The target was a bacterial four-helix bundle protein.

Target sequence: MNNNQDTNKNKFDLEKRTTEFAKRVIRLCKALPRNPINDRLTGQCAGSAGSIGANYREANDALGKKDFLCRMRISRKEAKETMHWLELIEEANSNIKSRMQDIKQECLELKNILSAIIIKTEKKNNKQE

Starting minibinder sequence: QAALDARGERRGWAALGAKVARIMTRLLISHRAAANGEEVNEEEEKDEADANDPDIEEDERFLRPVHLRFLRAR

In silico complex, binder last:
């Protein structure tokens, strides 16, 4: 696997990109000190981050527009929730605040991409079988 | 095994979603480059032909960096 090409390819493959985001969240969570606050925050964050891609992949197996939108909306909900947990992790671990900016930006971009898909799908004629 | 078009892409709603994701990703890369004072790569701008797709072109203005900038600026 070519490192530079894999990184660029992942940006255009949303299934892979959402997986890579969840891996980055896992690495962040593993790097944090273990305490009751971080244990709870990281568990919630890793779960919602993993659910972004899981629901996007489920949407890609949908048989109709309604089912597709349902799963896409859940994926976007998980991206919004992940941003919330990342903000709480940032508050609880202020020494890594500068490191948090890139992962928060990626989460925001994923949410915006998912929103764009939902909006475009809602506007598209139902002739898309 | 979903039916595929001539380019091997899934038909239906998943194919639309993947296309929107690619176009939105290009727009976000261009927005990041502008925000950092970097020049937009001419190779990245070659995707203007995809931007002329009738299924996507109408909504690209709604998805433009102004909306993303507004979210970041706050």
């Amino acid at each position: 696997m070519n490192n530079n090409q894999d990184t660029n390819k992942n940006k255009f493959d949303l299934e892979k990109r959402t997986t890579e985001f969840a891996k980055r969240v896992i690495r962040l969570c593993k790097a944090l000190p273990r305490n009751p606050i971080n244990d709870r925050l990281t568990g919630q964050c890793a779960g919602s981050a993993g659910s972004i891609g899981a629901n996007y992949r489920e949407a890609n197996d949908a048989l109709g527009k309604k089912d597709f939108l349902c799963r896409m909306r859940i994926s976007r909900k998980e991206a919004k929730e992940t941003m919330h947990w990342l903000e709480l992790i940032e508050e609880a671990n202020s020494n890594i605040k500068s490191r948090m900016q890139d992962i928060k930006q990626e989460c925001l971009e994923l949410k915006n991409i998912l929103s764009a898909i939902i909006i475009k799908t809602e506007k598209k004629n139902n002739k898309q079988e | 095994q979903a039916a595929l078009d001539a380019r091997g892409e899934r038909r239906g709603w998943a194919a639309l979603g993947a296309k929107v994701a690619r176009i939105m990703t290009r727009l976000l890369i261009s927005h990041r480059a502008a925000a950092n004072g970097e020049e937009v790569n001419e190779e990245e701008e070659k995707d203007e032909a995809d931007a002329n797709d009738p299924d996507i072109e109408e909504d690209e203005r709604f998805l433009r960096p102004v909306h993303l900038r507004f979210l970041r600026a706050r």

All structures and binding effects described here were predicted by computation, and none was measured.

## Variant 1: L28K/D59Q

L28, in binder helix 1, lay against target E109 and I113, while D59, in helix 3, formed salt bridges with target K120 and K123. Relative to the starting design, L28K/D59Q greatly weakened the predicted association. The variant could not be placed reliably on the target, and the starting design remained the parent. Both the charge at a hydrophobic contact and the loss of an acidic partner for the lysines may have contributed.

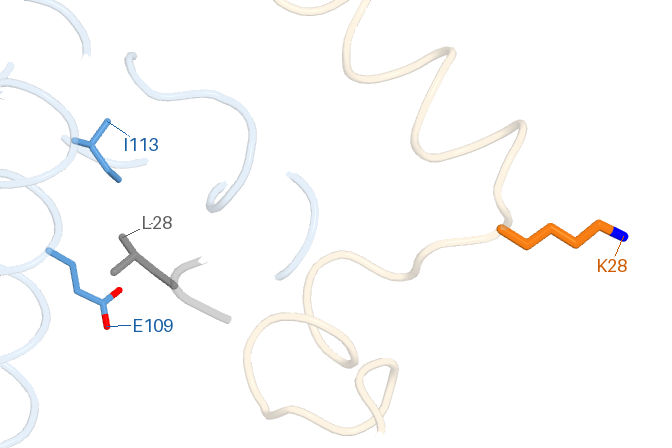
L28K laid onto the parent's pose near target E109 and I113, with the old side chain gray, the new one orange and target residues blue. Throughout, dashed lines are the polar contacts of just the one model drawn; some don't hold up in repeat predictions, and the text doesn't count them.

## Variant 2: R22I/R32N

In binder helix 1, R22 grazed target F12, and R32 formed a salt bridge with target E109 while lying near the like charges of K11 and R17. R22I/R32N was expected to weaken binding and was not kept. I22 rested against F12, N32 hydrogen-bonded to E109, and the binder shifted. Losing the charge pair may have outweighed the added hydrophobic contact, although neither substitution was examined alone.

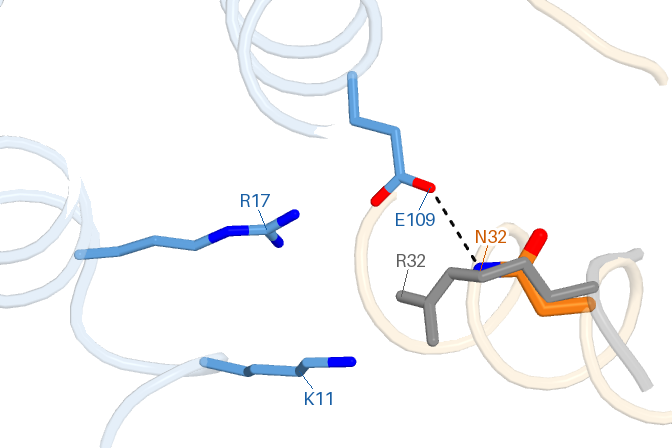
R32N with target K11, R17 and E109.

## Variant 3: R10T/W13S

Binder loop residue R10 hydrogen-bonded to the backbone of target N60. W13, in helix 1, nestled among target G64, K65, F68, T121, K124, N126 and Q128. With R10T/W13S, the binder was predicted to hold the target far less firmly, and the parent was retained. No dependable bound arrangement emerged. Serine cannot cover the surface that an indole ring does, which suggested one cause, but R10T could also have mattered.

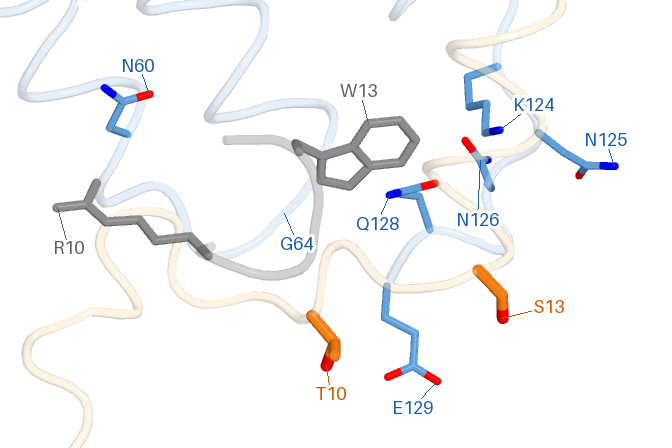
R10T/W13S laid onto the parent's pose, with target residues including N60, G64 and K124.

## Variant 4: V20D

V20, in binder helix 1, contacted target A116, I117 and K120. In the model, the V20D variant seemed to bind much less strongly than the parent. It had no trustworthy position on the target and was discarded. A carboxylate is costly to remove from water, and this largely nonpolar patch probably offered little compensation, despite the nearby lysine.

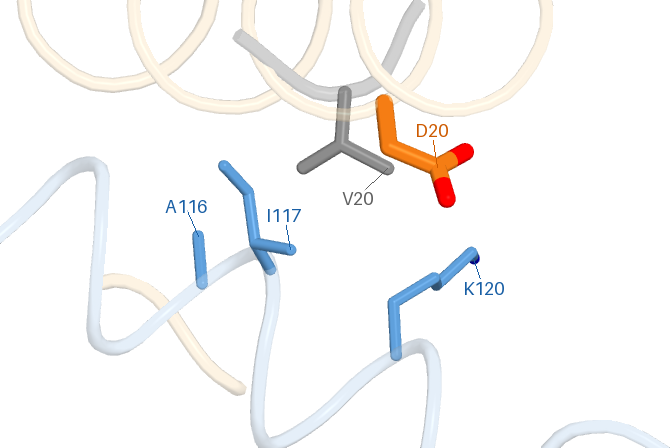
V20D laid onto the parent's pose beside target A116, I117 and K120.

## Variant 5: I29V

I29, in binder helix 1, leaned on target F12. The modelled interface after I29V was plausibly less stable, so isoleucine was kept. Valine made no lasting target contact, the binder moved, and its M24 lost contact with target I113. Binder R32 also moved away from target K11 and R17, evidently without offsetting the loss. The extra carbon of isoleucine apparently provided the reach needed to meet the aromatic ring.

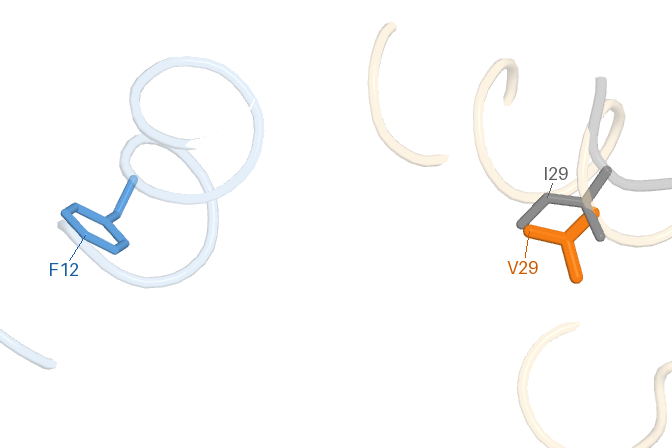
I29V with target F12.

## Variant 6: S30R/I56V

S30, in binder helix 1, had no persistent target contact, whereas I56, in helix 3, touched target K120. Relative to the parent, S30R/I56V strengthened the predicted association, and this variant became the parent. Neither new residue engaged the target consistently. Binder R32 no longer lay near target R17, which might have eased repulsion, but direct contacts at the substituted positions did not explain the gain.

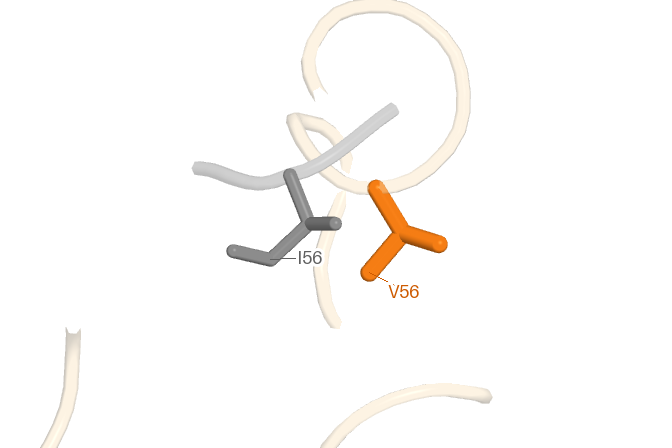
I56V, with the old binder laid onto the new pose and no target residue close enough to draw.

## Variant 7: W13G/V20F

Binder W13 lay among target G64, K65, F68, T121, K124 and Q128, and V20 met target A116, I117 and K120. W13G/V20F was expected to weaken binding severely and was rejected. No reliable complex was obtained. Glycine removed the indole and may have loosened helix 1, while phenylalanine may have been too large for the space at position 20. These effects could not be separated.

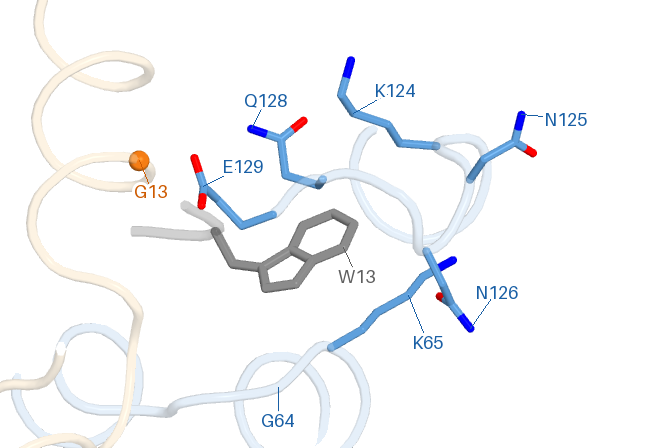
W13G laid onto the parent's pose, with target residues including G64, K65 and K124.

## Variant 8: A14L

A14, in binder helix 1, sat against target N60. With A14L, the binder was computed to hold the target much less firmly, and alanine was retained. The variant's placement was too uncertain to assign contacts. The helix probably approached the target too closely here to accommodate leucine, and forcing the two apart could have dislodged the binder's neighboring W13.

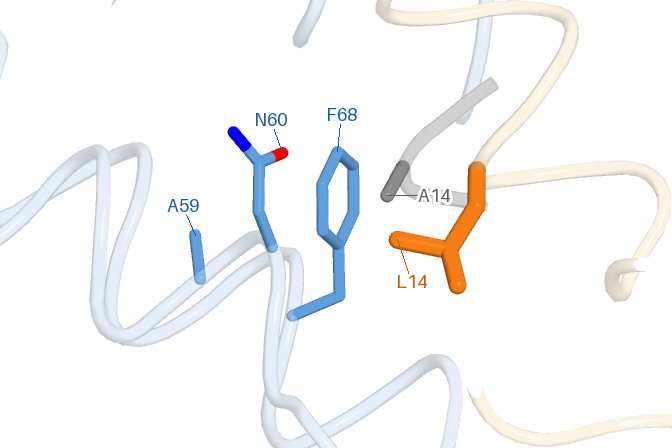
A14L with target A59, N60 and F68.

## Variant 9: L28M

Binder L28 rested on target E109 and I113. The predictions suggested that the L28M variant bound more strongly than the parent, which it replaced. Methionine touched the same residues, while binder W13 lost its contact with target Q128. With no new partner to account for the gain, one possibility was that the flexible, unbranched side chain fitted better against I113 and the aliphatic part of E109.

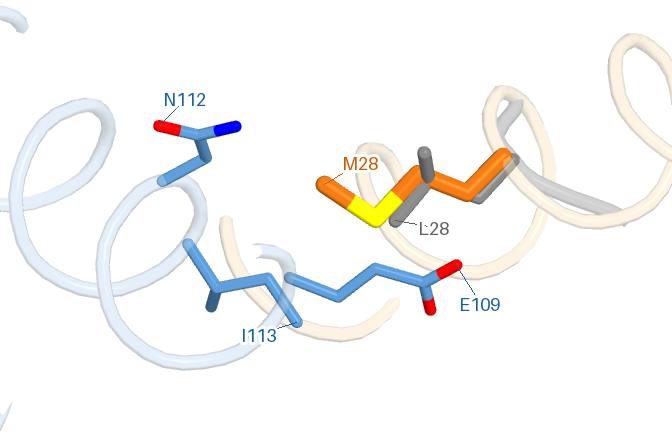
L28M with target E109, N112 and I113.

## Variant 10: V56I/R74Q

Neither V56, in binder helix 3, nor the binder's C-terminal R74 contacted the target consistently. The computed interface after V56I/R74Q was plausibly more stable, and both substitutions were carried forward. The restored I56 made no sustained contact, but Q74 settled against target L108. An uncharged side chain may have suited that leucine better than arginine did, although the gain could not be assigned to either substitution.

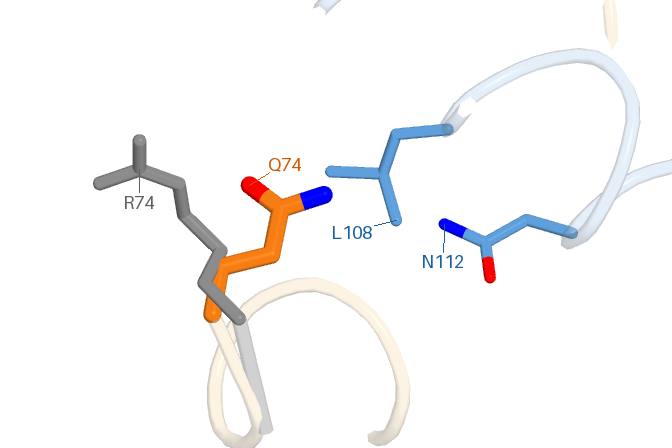
R74Q with target L108 and N112.

## Variant 11: E45L

E45 lay in a binder loop and had no regular partner on the target. Relative to the parent, E45L strengthened the modelled association, and the variant became the new parent. L45 lay against target F12, and the backbone of binder K46 gained a hydrogen bond to target K9. Leucine probably covered more of the aromatic ring and helped hold the loop against the target.

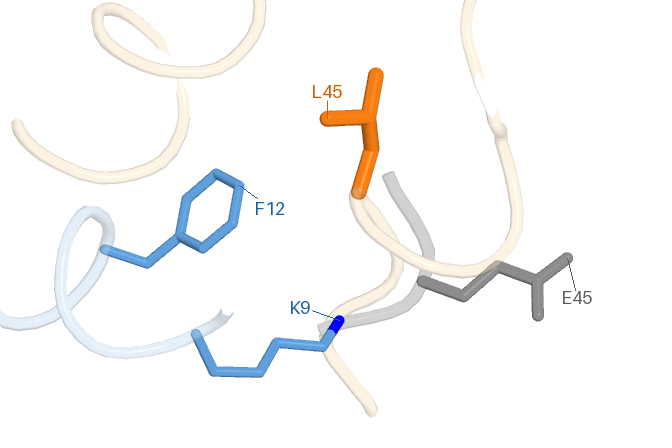
E45L with target K9 and F12.

## Variant 12: R32H/E44F

Binder R32 formed a salt bridge with target E109, and the backbone of binder loop residue E44 hydrogen-bonded to target K9. R32H/E44F was expected to leave binding essentially unchanged and was not adopted. H32 had no stable target contact, while F44 kept the backbone bond and reached target N8 and F12. The gain and loss may have cancelled, or both may have been minor.

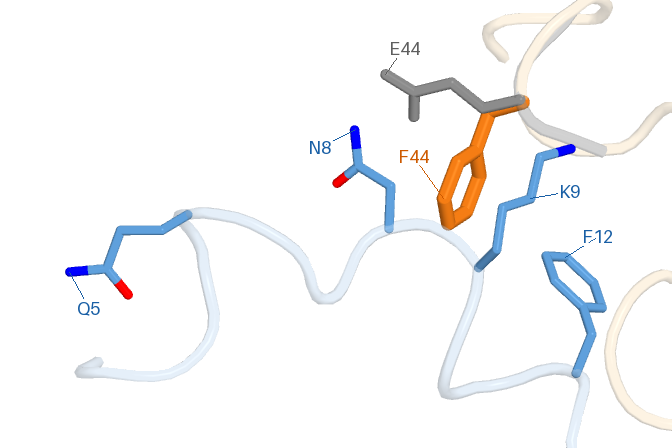
E44F with target Q5, N8, K9 and F12.

## Variant 13: R32H

Binder R32, the salt-bridge partner of target E109, was next substituted alone. With R32H, the binder was predicted to hold the target about as firmly, and the parent stood. Histidine hydrogen-bonded to E109, suggesting that the salt bridge was dispensable in this parent. This also implied that E44F had added little, and cautioned against attributing the R22I/R32N result to the lost charge alone.

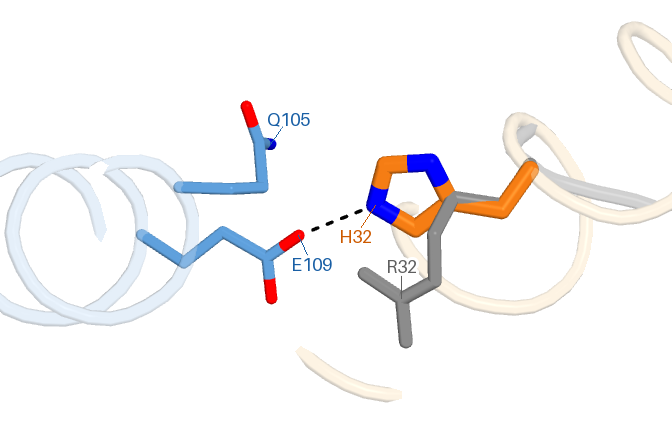
R32H with target Q105 and E109.

## Variant 14: D5G/R11G

D5 and R11, in the binder's N-terminal loop, had no lasting contact with the target. By prediction, the D5G/R11G variant seemed to bind about as strongly as the parent, and it was not carried forward. Neither glycine engaged the target, so the original side chains probably contributed little to the interface.

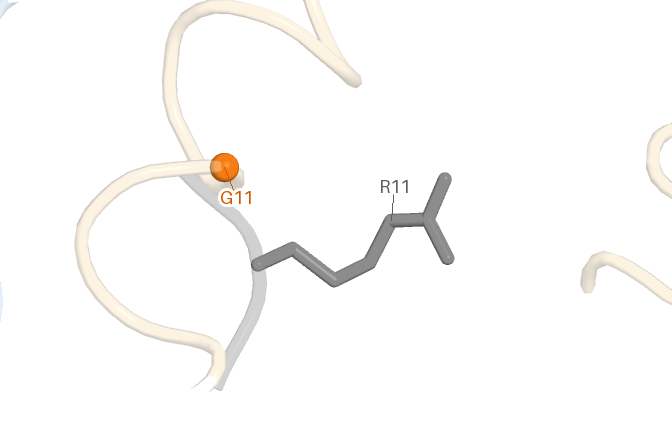
R11G, with the old binder laid onto the new pose and no target residue near enough to show.

## Variant 15: V20T

Binder V20 was seated against target A116, I117 and K120. The modelled interface after V20T was plausibly as stable as before, and valine stayed. Threonine preserved the contacts with A116 and I117, though not with K120. Read alongside V20D, this suggested that the site tolerated a hydroxyl group on an uncharged side chain with valine's branched shape.

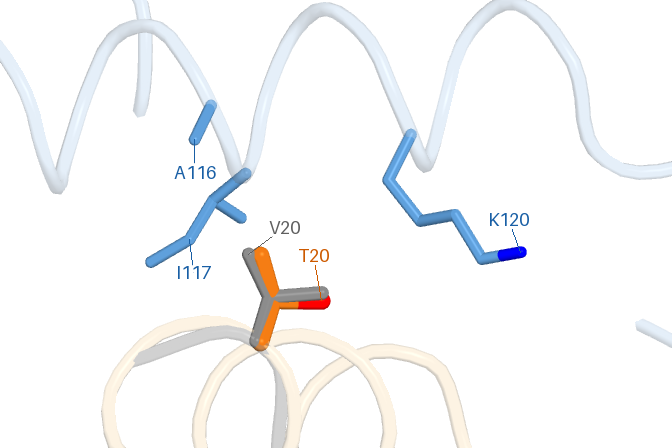
V20T with target A116, I117 and K120.

## Variant 16: A14T

The methyl group of binder A14 touched target N60. A14T was expected to leave binding much as it was, and the parent was kept. Threonine maintained that contact and added a hydrogen bond to the N60 backbone. Unlike leucine, it was apparently small enough to fit, but the new bond may only have repaid the cost of taking its hydroxyl out of water.

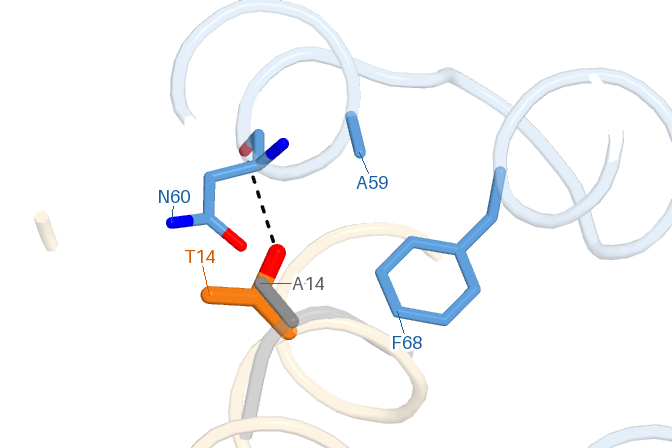
A14T with target A59, N60 and F68.

## Variant 17: A21L/L63F

A21, in binder helix 1, contacted target L14, and L63, in helix 3, only brushed target A116. Relative to the parent, A21L/L63F weakened the predicted association and was set aside. L21 reached target D13, L14, R17 and I113, and F63 met target A116 and K120.

The binder also shifted. Its W13 left target T121 and K124 and gained contacts with N60 and A62, including a hydrogen bond to the A62 backbone, while binder L16 lost target K120. The added bulk may have levered helix 1 out of a better position.

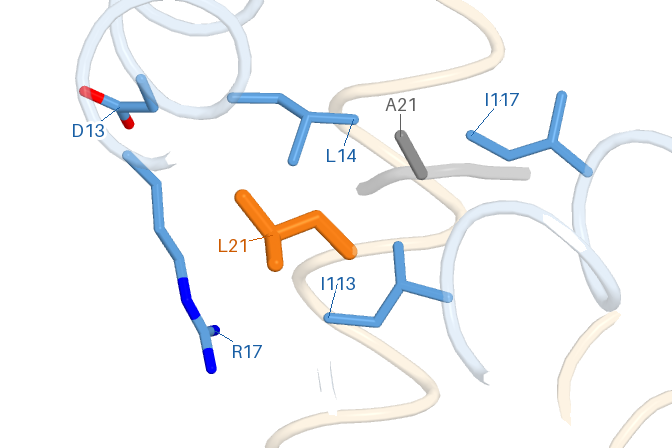
A21L with target D13, L14, R17, I113 and I117.

## Variant 18: R7N

R7, in the binder's N-terminal loop, made no sustained target contact. With R7N, the binder held the target about as firmly in the model, and the parent was unchanged. Asparagine likewise found no regular partner, consistent with a peripheral position. Elsewhere, binder I29 lost contact with target K11 at no evident cost.

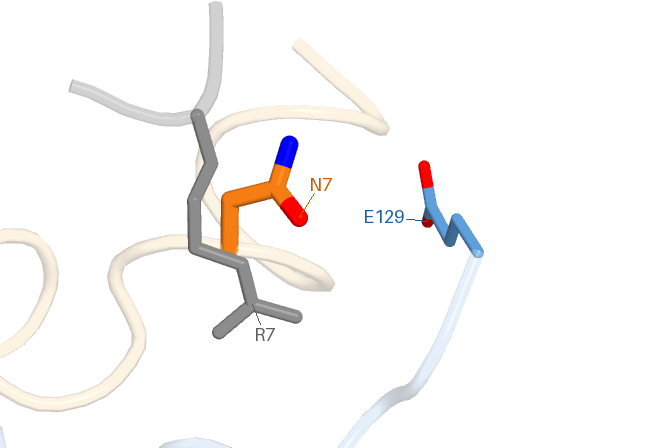
R7N with target E129.

## Variant 19: I29W/F70W

Binder I29 lay against target K11 and F12, and F70, in helix 3, covered target N112, S115 and A116. The predicted interface after I29W/F70W was plausibly less stable, and the pair was not kept. W29 retained only K11 and W70 only N112, while binder V66 lost target I119. The larger rings apparently fitted these surfaces less well, although their individual effects were unresolved.

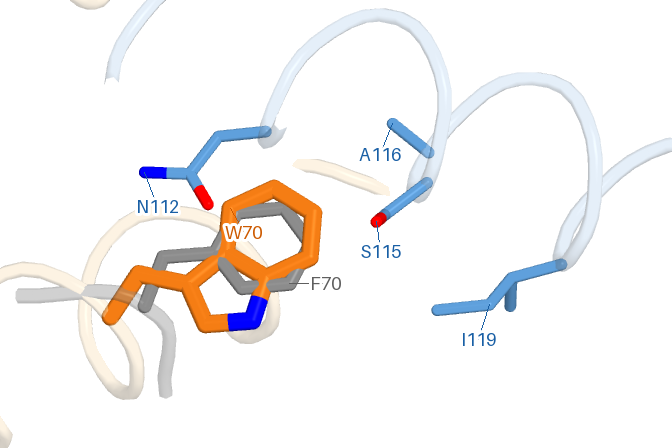
F70W with target N112, S115, A116 and I119.

## Final design and target preferences

Variant 11 ranked best overall and was predicted to bind far more strongly than the starting design. It carried L28M/S30R/E45L/R74Q, position 56 having returned to isoleucine, and its interface was modelled with confidence.

Final sequence: QAALDARGERRGWAALGAKVARIMTRLMIRHRAAANGEEVNEEELKDEADANDPDIEEDERFLRPVHLRFLRAQ

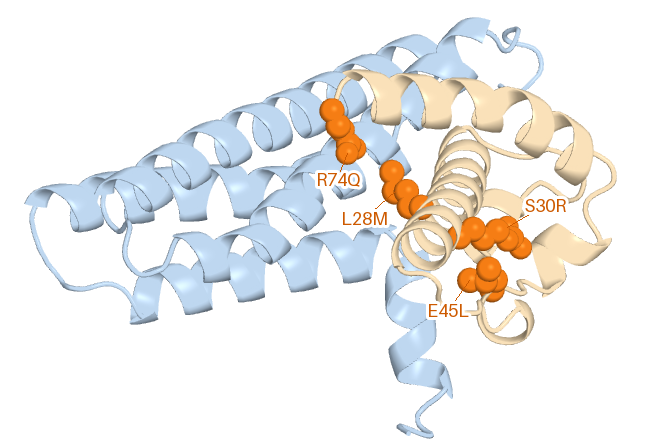
The final complex, with the target pale blue, the binder pale orange and side chains that differ from the start as orange spheres.

The predictions favored a closely fitted, mostly nonpolar face on binder helix 1. This meant a large aromatic residue at position 13, spanning target G64, K65, F68, T121 and K124, and a small one at 14, alanine or threonine, against target N60. Valine or threonine suited position 20, over target A116 and I117. Methionine was preferred to leucine at 28, against target E109 and I113, and isoleucine to valine at 29, beside target F12. Leucine at loop position 45 offered F12 a further favorable partner, whereas phenylalanine at 44 brought no apparent benefit.

Polar contacts bordered this face. Binder T25 hydrogen-bonded to target R17, the loop backbone around L45 bonded to target K9, and either arginine or histidine at 32 could engage target E109. On binder helix 3, D59 paired with target K120, while F62, V66 and F70 lined the target helix between N112 and K123, though none of these was substituted alone. Binder positions 5, 7 and 11 tolerated the changes tried.

The predictions disfavored leucine's bulk at binder position 14, a negative charge at 20 and a shorter side chain at 29. Paired substitutions also argued, less directly, against removing W13, combining lysine at 28 with loss of D59, and enlarging positions 21 and 63 or 29 and 70 together. Added contacts appeared useful only when they left helix 1 seated in place.